# Nanobody substitutions at the surface of a Pseudoalteromonas methyltransferase domain

The target is a methyltransferase type 12 domain-containing protein from Pseudoalteromonas.

Target sequence: MAAQYYENNALKLAKIYQSHCFESLHANWLAYLEPYLTIKGMSFLDIGAGAGRDAKFIVENVEQAQVVAVEPVSSLNRLGQAYTRDLPINWYRDELPCLYEVKKHCEQFDVILVSSVFNYLDTHACVQALLTIRSLLKPKGLLIVKLRHCVDKEELSKRGLTNVDAGEFTARAKEADLVCEKVTALEDDAQGRVHTKWQTLLFTPI

Starting nanobody, numbered sequentially rather than by an antibody scheme: QVQLVESGGGLVQAGGSLRLSCAASGSISSKAVRGWYRQAPGKQRELVAAILFGDTIKYADSVKGRFTLSRDNAKNTVYLQMNSLKPEDTAVYYCNVVENRRYWGQGTQVTVSS

Predicted starting complex, target first:
Amino acid sequence: MAAQYYENNALKLAKIYQSHCFESLHANWLAYLEPYLTIKGMSFLDIGAGAGRDAKFIVENVEQAQVVAVEPVSSLNRLGQAYTRDLPINWYRDELPCLYEVKKHCEQFDVILVSSVFNYLDTHACVQALLTIRSLLKPKGLLIVKLRHCVDKEELSKRGLTNVDAGEFTARAKEADLVCEKVTALEDDAQGRVHTKWQTLLFTPI
Amino acid sequence: QVQLVESGGGLVQAGGSLRLSCAASGSISSKAVRGWYRQAPGKQRELVAAILFGDTIKYADSVKGRFTLSRDNAKNTVYLQMNSLKPEDTAVYYCNVVENRRYWGQGTQVTVSS
Repeated sequence: MAAQYYENNALKLAKIYQSHCFESLHANWLAYLEPYLTIKGMSFLDIGAGAGRDAKFIVENVEQAQVVAVEPVSSLNRLGQAYTRDLPINWYRDELPCLYEVKKHCEQFDVILVSSVFNYLDTHACVQALLTIRSLLKPKGLLIVKLRHCVDKEELSKRGLTNVDAGEFTARAKEADLVCEKVTALEDDAQGRVHTKWQTLLFTPI
Repeated sequence: QVQLVESGGGLVQAGGSLRLSCAASGSISSKAVRGWYRQAPGKQRELVAAILFGDTIKYADSVKGRFTLSRDNAKNTVYLQMNSLKPEDTAVYYCNVVENRRYWGQGTQVTVSS
């Protein structure tokens, strides 16, 4: 588990995460999300919420949104709660593959975002996580998965990351009754890290 | 490159009906998100209806039960059937397609007189 890196660097990372706006970071797939943002009372789950940037955007842009944010790294979770303290966001210290607290306290969601979390999971945990996510997704829901692709072995080791092949991931998701609707092109990293690319995958439940 | 052409707008009395069409030229996958937005004078553009992934259709609350979105994949066309029209429905209606990026039509005026 790479939690030690994130605990040791939480303030620095939180400032970086909060410095980028949702719209510019997610420009290549935001248009697919926009119709969901019109759902009054839309329920949103942010898995790997970090310092709260994405959860903040949703609660501020969706009328009566029901936002749940999950971050297992204790210091990031506290910084995210502070960042969003006056907003109606339910924070949990919880993690994939199980999401015990979410399952205990929540029903299903219209939209689930999983940003850079699958890169920390081995194959067994990935399959279990996909089954968990499927159980939490409403029948007409949208799953958004952001994958990090990095060729720098020192960066991967430092963060505890493993590259995830989109084709293999999509095949595993299909076995959990999640149909891949869109795979974006690789994107440059907003922080300018030349060895890091991003890719977003969109899924719907069967 | 996708081009969108709207048709079917016009002037109609309150309680009347109109059917908007949006024909797309160019290559659009069957998984493209398609729909309609509208913009009334002095207001922001708002979603009217969209066909999402998995053939889920989303309607704005203000048009539910009155408007019906449909498509004809063979003709590469989406339709918006607008019934029980109200003066509040007066706006420019824009066809919208999302396929890696967002595409807009030029818009078609709908005017509902009392």

All structures and binding outcomes here are computed predictions, and none has been measured experimentally.

## CDR2 and CDR3 against the target's helix and strands

The first mutant combines L52E in CDR2 with R102Y in CDR3, and the model rates it less likely to bind than the starting design. Binder L52 rests on the target's helical P35 and Y36, while R102 touches target A31 and forms a salt bridge with E34. The mutant has no reliable pose. Placing a charge against nonpolar rings may be costly, but the two substitutions cannot be separated.

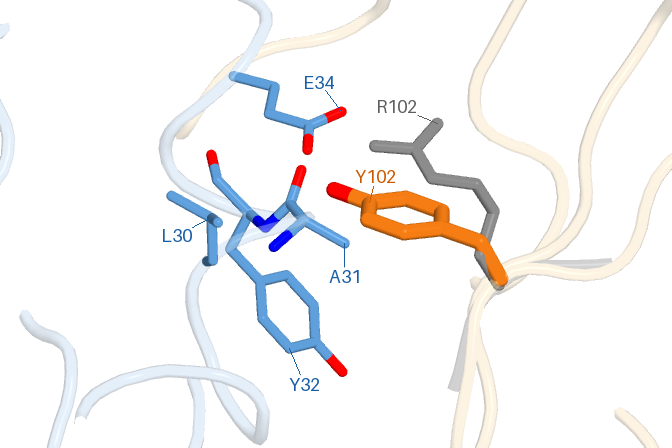
R102Y overlaid on the earlier pose near target A31, Y32 and E34, with the old side chain gray, the new one orange and target residues blue. Throughout, dashed lines are the polar contacts of just the one model drawn; a bond that most other predictions lack is treated as absent in the text.

L52F with F53L, both in CDR2, also lowers the predicted likelihood of binding. In the starting design, still the current lead, F53 lies against target Y32 and the strand residues L142, E181, L202 and T204. The pair remains hydrophobic but moves the aromatic bulk toward target P35 and Y36. The model cannot place the mutant with confidence, so which change matters is unclear.

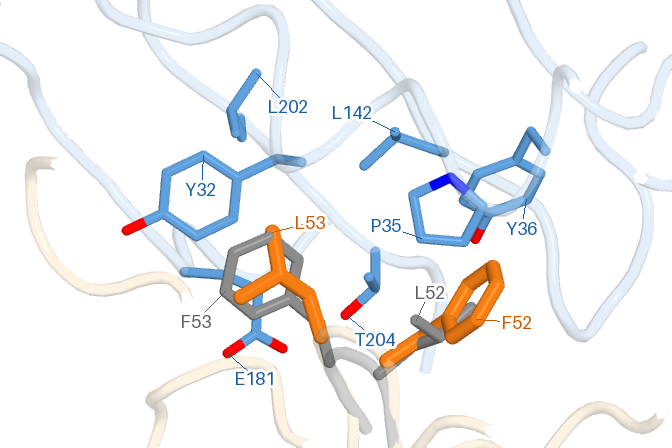
L52F and F53L with target Y32, P35, Y36, L142 and L202.

F53P alone makes binding far less likely, by the model. No dependable pose replaces the phenylalanine's contacts across the helix and strands. Proline probably lacks the reach to cover this largely nonpolar patch, and its ring may also distort CDR2.

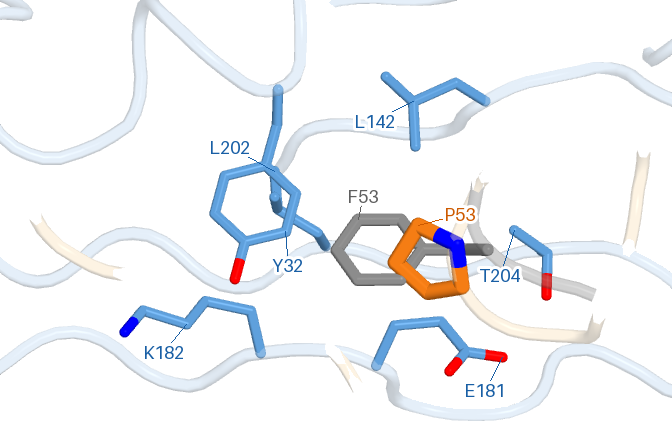
F53P beside target Y32, L142, E181, L202 and T204.

With F53N and the CDR3 substitution E99D, the predicted chance of binding again drops steeply. Asparagine offers a small polar amide where F53 met target leucines, and aspartate shortens a side chain that only grazes target Y32. The docking is uncertain. Lost hydrophobic contact is a plausible cause, although E99D may contribute.

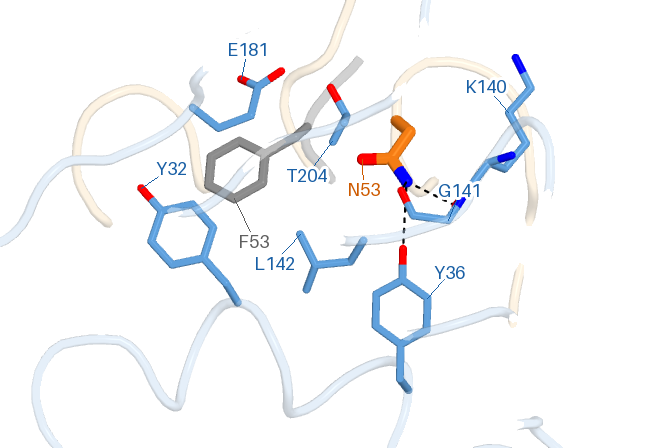
F53N with target Y32, Y36, L142, E181 and T204.

## Around target A31, Y32 and E181

V98W, in CDR3, is much less likely to bind than the current lead, according to the model. The valine fits against target A31 and Y32, and the mutant yields no trustworthy pose. Tryptophan is also hydrophobic, so the likely problem is its size so close to the helix.

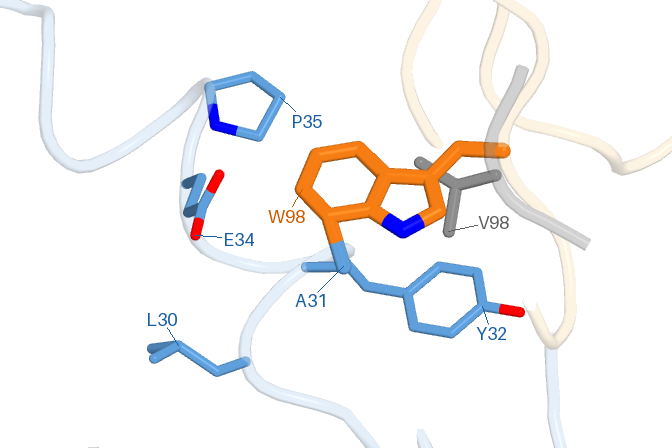
V98W next to target A31, Y32, E34 and P35.

Pairing K31H in CDR1 with F53Y gives a mutant that the model considers less likely to bind. Binder K31 forms a salt bridge with target E181 and a hydrogen bond to the C180 backbone. Histidine is shorter and mostly neutral, while tyrosine brings a hydroxyl to the patch that F53 covers. Without a well-defined pose, neither can be singled out.

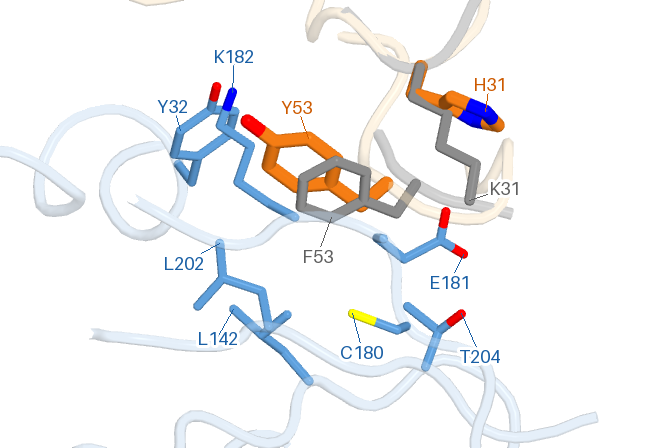
K31H and F53Y superposed on the earlier pose, with target Y32, C180, E181 and L202.

The CDR2 substitution G54L sharply reduces the modelled likelihood of binding. G54 makes only glancing contact with target E181, and the mutant's placement is unresolved. Leucine may crowd the neighboring strands, or the loop may need backbone angles that glycine adopts most easily.

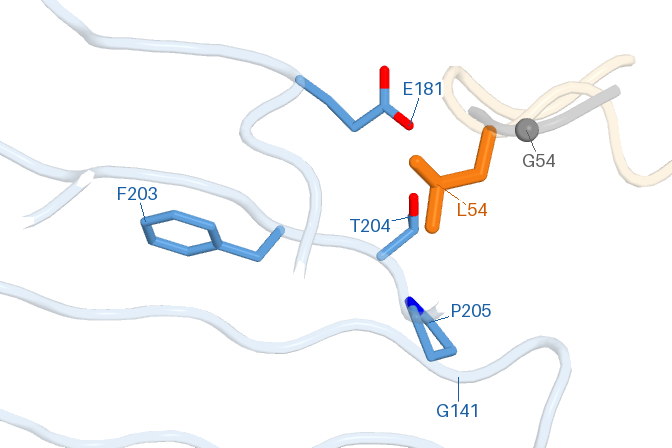
G54L laid over the earlier pose near target E181, F203, T204 and P205.

E99R leaves the nanobody less likely to bind in the prediction, and it lacks a reliable pose. The slight contact between E99 and target Y32 does little to explain this. One possibility is that a positive charge is unwelcome near target K182, which hydrogen-bonds to the adjacent binder residue N100.

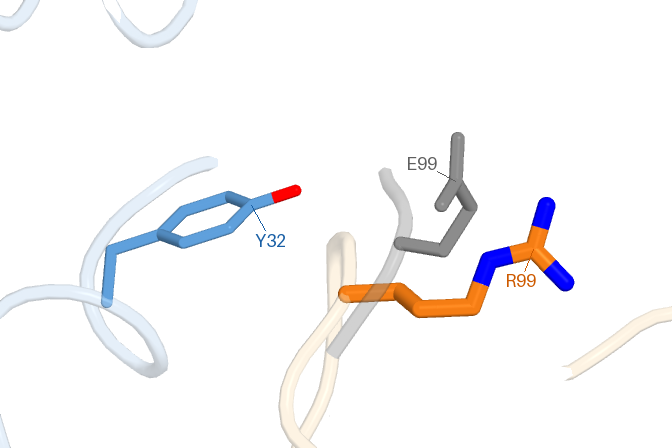
E99R beside target Y32.

## The side facing target P35, Y36 and I39

For L52M, the model finds binding about as likely as before. Methionine lies on target P35 and Y36 just as leucine does, which suggests that a flexible aliphatic side chain of similar size serves equally well. The current lead keeps L52.

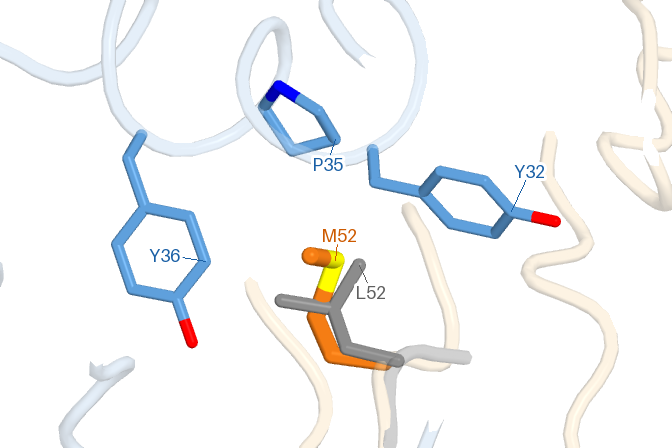
L52M with target Y32, P35 and Y36.

K58F, in CDR2, is more likely to bind by the model and becomes the current lead. The lysine touches target I39, whereas phenylalanine reaches Y36 and M42 as well. Elsewhere, the backbone of binder I57 gains a hydrogen bond to target K140, while binder K31 stops packing against target E181 and binder A50 loses target P35. An uncharged ring probably suits this hydrophobic surface better than lysine does.

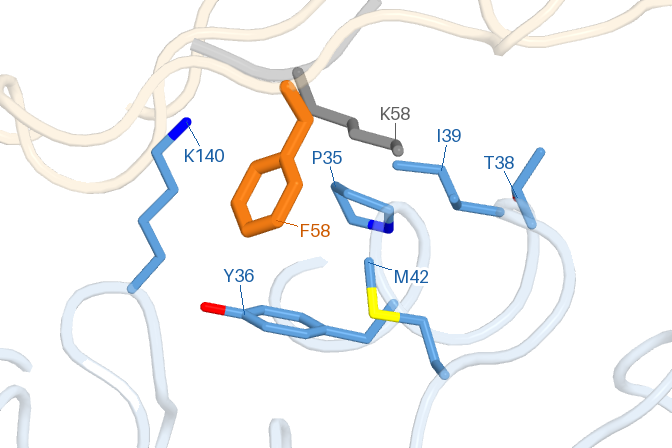
K58F among target Y36, I39, M42 and K140.

F58S together with N100K in CDR3 is predicted to be far less likely to bind than the new lead. Serine removes the ring that covers target Y36, I39 and M42. N100 hydrogen-bonds to target Y32 through its backbone and also to K182, which a lysine could repel. Either change might explain why the model settles on no clear pose.

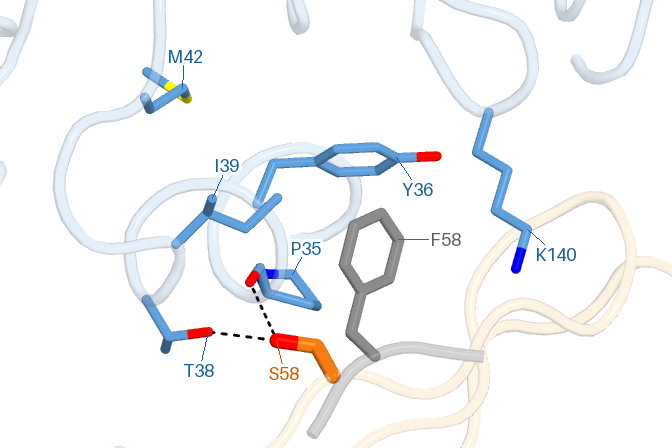
F58S with target Y36, I39, M42 and K140.

A large fall in the predicted chance of binding also follows L52Q with N100F. Glutamine puts a polar group against target P35 and Y36, and phenylalanine offers no side-chain hydrogen bond to target K182. The complex is poorly defined, and the share of each substitution is unknown.

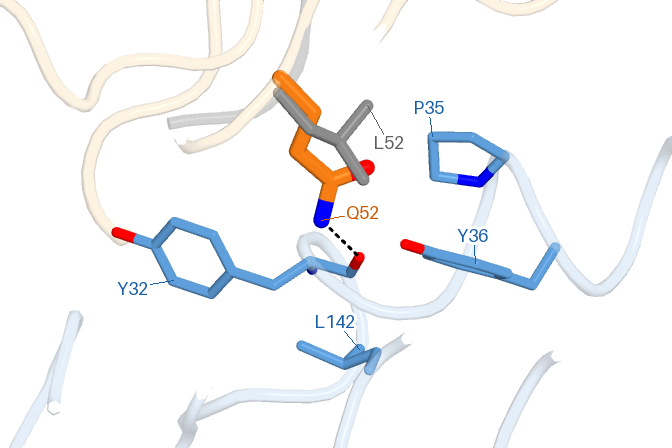
L52Q near target Y32, P35, Y36 and L142.

## The Y32 patch and its borders

The mutant carrying F53Y and E99D is much less likely to bind, by the model. Y53 keeps most of the phenylalanine's partners, trading target T204 for Y36, and D99 makes a backbone hydrogen bond to target Y32. Binder K31 gains contacts with target C180 and E181, and binder R102 packs against target E34. However, binder V33, I57 and F58 lose their contacts with target Y32, K140 and Y36, respectively. This mixed rearrangement does not readily explain so large a decline.

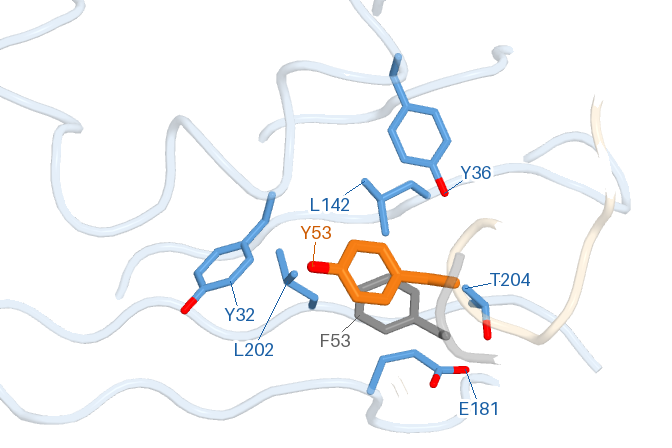
F53Y with target Y32, Y36, L142, E181 and L202.

V98M lowers the modelled chance of binding. Valine touches both A31 and Y32 of the target, but methionine retains only A31. Taken with V98W, this suggests that a compact side chain fits the helix better than a longer or bulkier one.

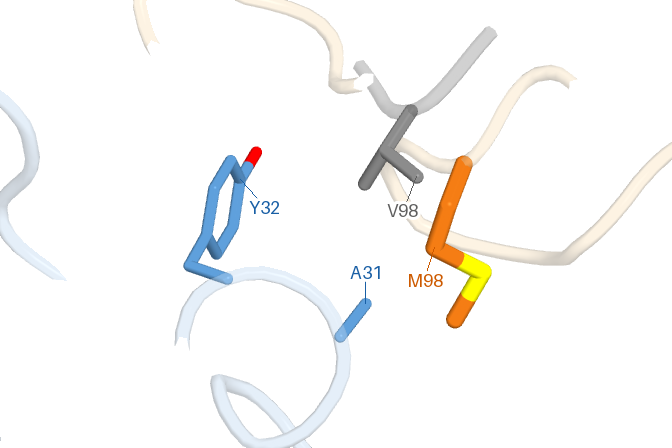
V98M beside target A31 and Y32.

Combining F53L with T56V, both in CDR2, makes binding more likely in the model, and both pass into the current lead. L53 retains target Y32, E181 and L202 but gives up L142 and T204. V56 lies against target K140 as threonine did, perhaps better matching the lysine's hydrocarbon stem. Binder K31 again packs against target E181, and binder I57 loses its hydrogen bond to target K140. Neither substitution is tested alone, but position 53 evidently need not be aromatic, despite the earlier result with L52F.

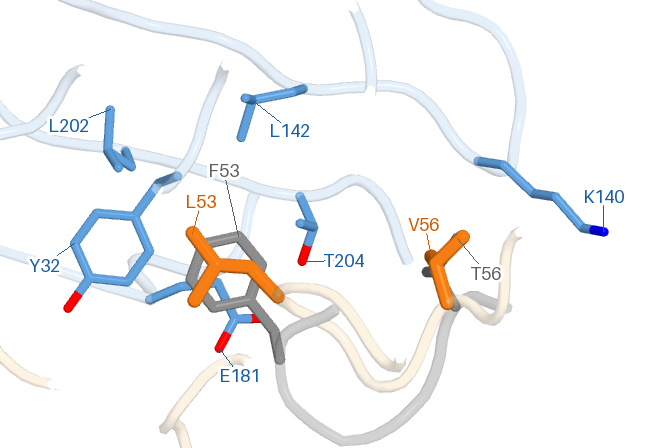
F53L and T56V with target Y32, K140, E181 and L202.

K31P with R102S further raises the predicted likelihood of binding, and this mutant takes over as the current lead. Binder K31 had a salt bridge with target E181, whereas proline makes no lasting target contact. Binder R102 had a salt bridge with target E34 and a hydrogen bond to the A31 backbone, whereas serine only brushes those residues. The contacts do not explain the gain. Proline might stiffen CDR1, but the firmer conclusion is that this design can do without both salt bridges.

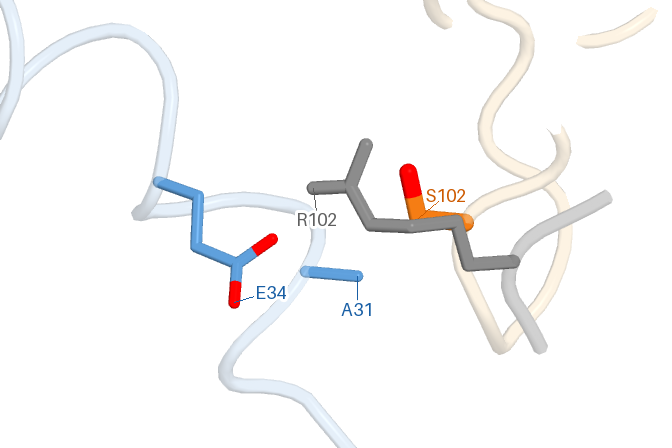
R102S near target A31 and E34.

F58V with V98W is far less likely to bind than that lead, in the model's estimate. Valine shrinks the side chain that meets target I39, and tryptophan enlarges the one against target A31 and Y32. No credible pose emerges. V98W alone caused a similar fall earlier, so the effect of F58V cannot be judged.

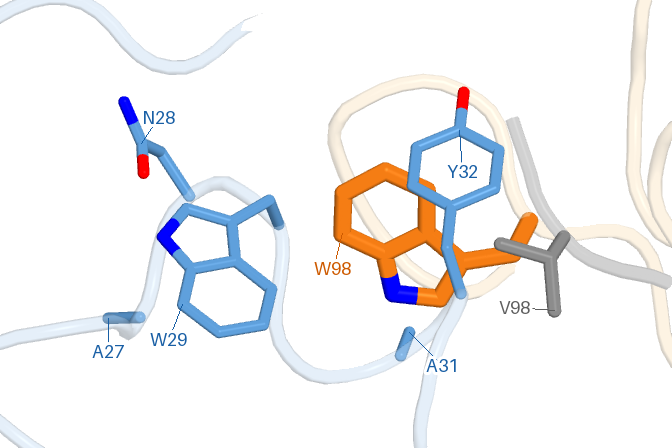
V98W with target N28, W29, A31 and Y32.

N100D and S102G, both in CDR3, together reduce the predicted chance of binding, and neither is kept. D100 preserves the backbone hydrogen bond to target Y32, adds another to that residue and forms a salt bridge with target K182. G102 loses serine's faint contact with target E34 and still grazes A31. The added polar contacts do not account for the decline, which might reflect the cost of desolvating aspartate or a more flexible loop.

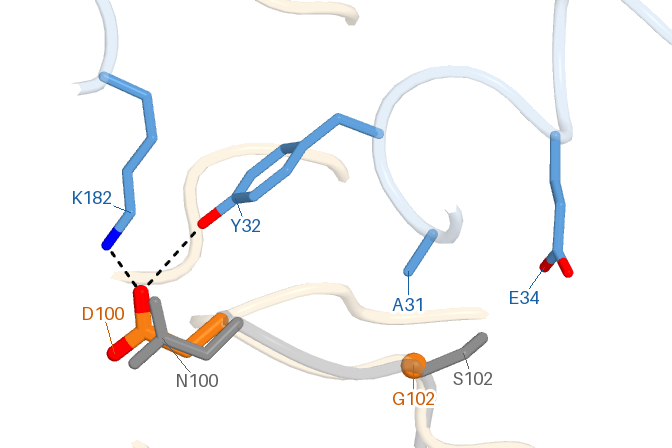
N100D and S102G with target A31, Y32, E34 and K182.

## The interface as a whole

The best design carries K31P, F53L, T56V, K58F and R102S. By the model it is far more likely to bind than the starting nanobody, and its interface is predicted with confidence.

Final sequence: QVQLVESGGGLVQAGGSLRLSCAASGSISSPAVRGWYRQAPGKQRELVAAILLGDVIFYADSVKGRFTLSRDNAKNTVYLQMNSLKPEDTAVYYCNVVENRSYWGQGTQVTVSS

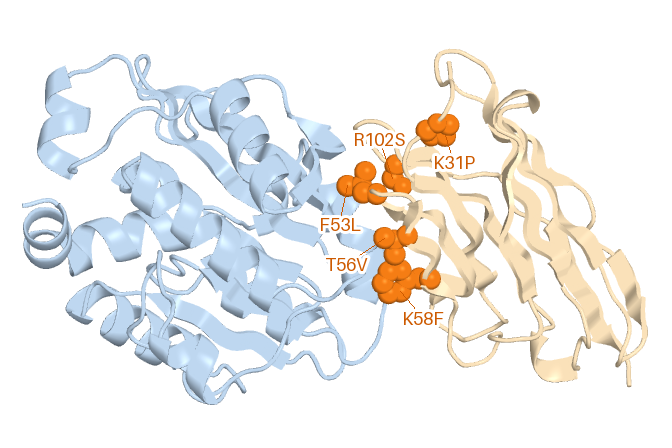
The final complex, with the target pale blue, the binder pale orange and side chains that differ from the start shown as orange spheres.

The predictions favor a mainly hydrophobic face, closely sized to the target's helix and its neighboring strands and loops. Binder position 52 suits leucine or methionine against target P35 and Y36. Position 53 needs a substantial nonpolar side chain against target Y32, E181 and L202, with leucine in the best design. Phenylalanine at 58 and the framework residue L47 cover target I39, with L47 also on P35, and V56 meets target K140. Position 98 favors compact valine against target A31 and Y32.

The favored polar contacts come from CDR3, where the N100 backbone hydrogen-bonds to target Y32 and E99 forms a salt bridge with target K182 in the final model. Positions 31 and 102 can forgo their long basic side chains, at least when changed together.

Single substitutions argue against proline at 53, leucine in place of G54, larger residues at 98 and arginine at 99. Polar residues at 52 or 53, tyrosine at 53, small residues at 58 and replacements for N100 also fare poorly, though only in combinations, so that evidence is weaker. Overall, the predictions favor well-fitted nonpolar contact over additional salt bridges.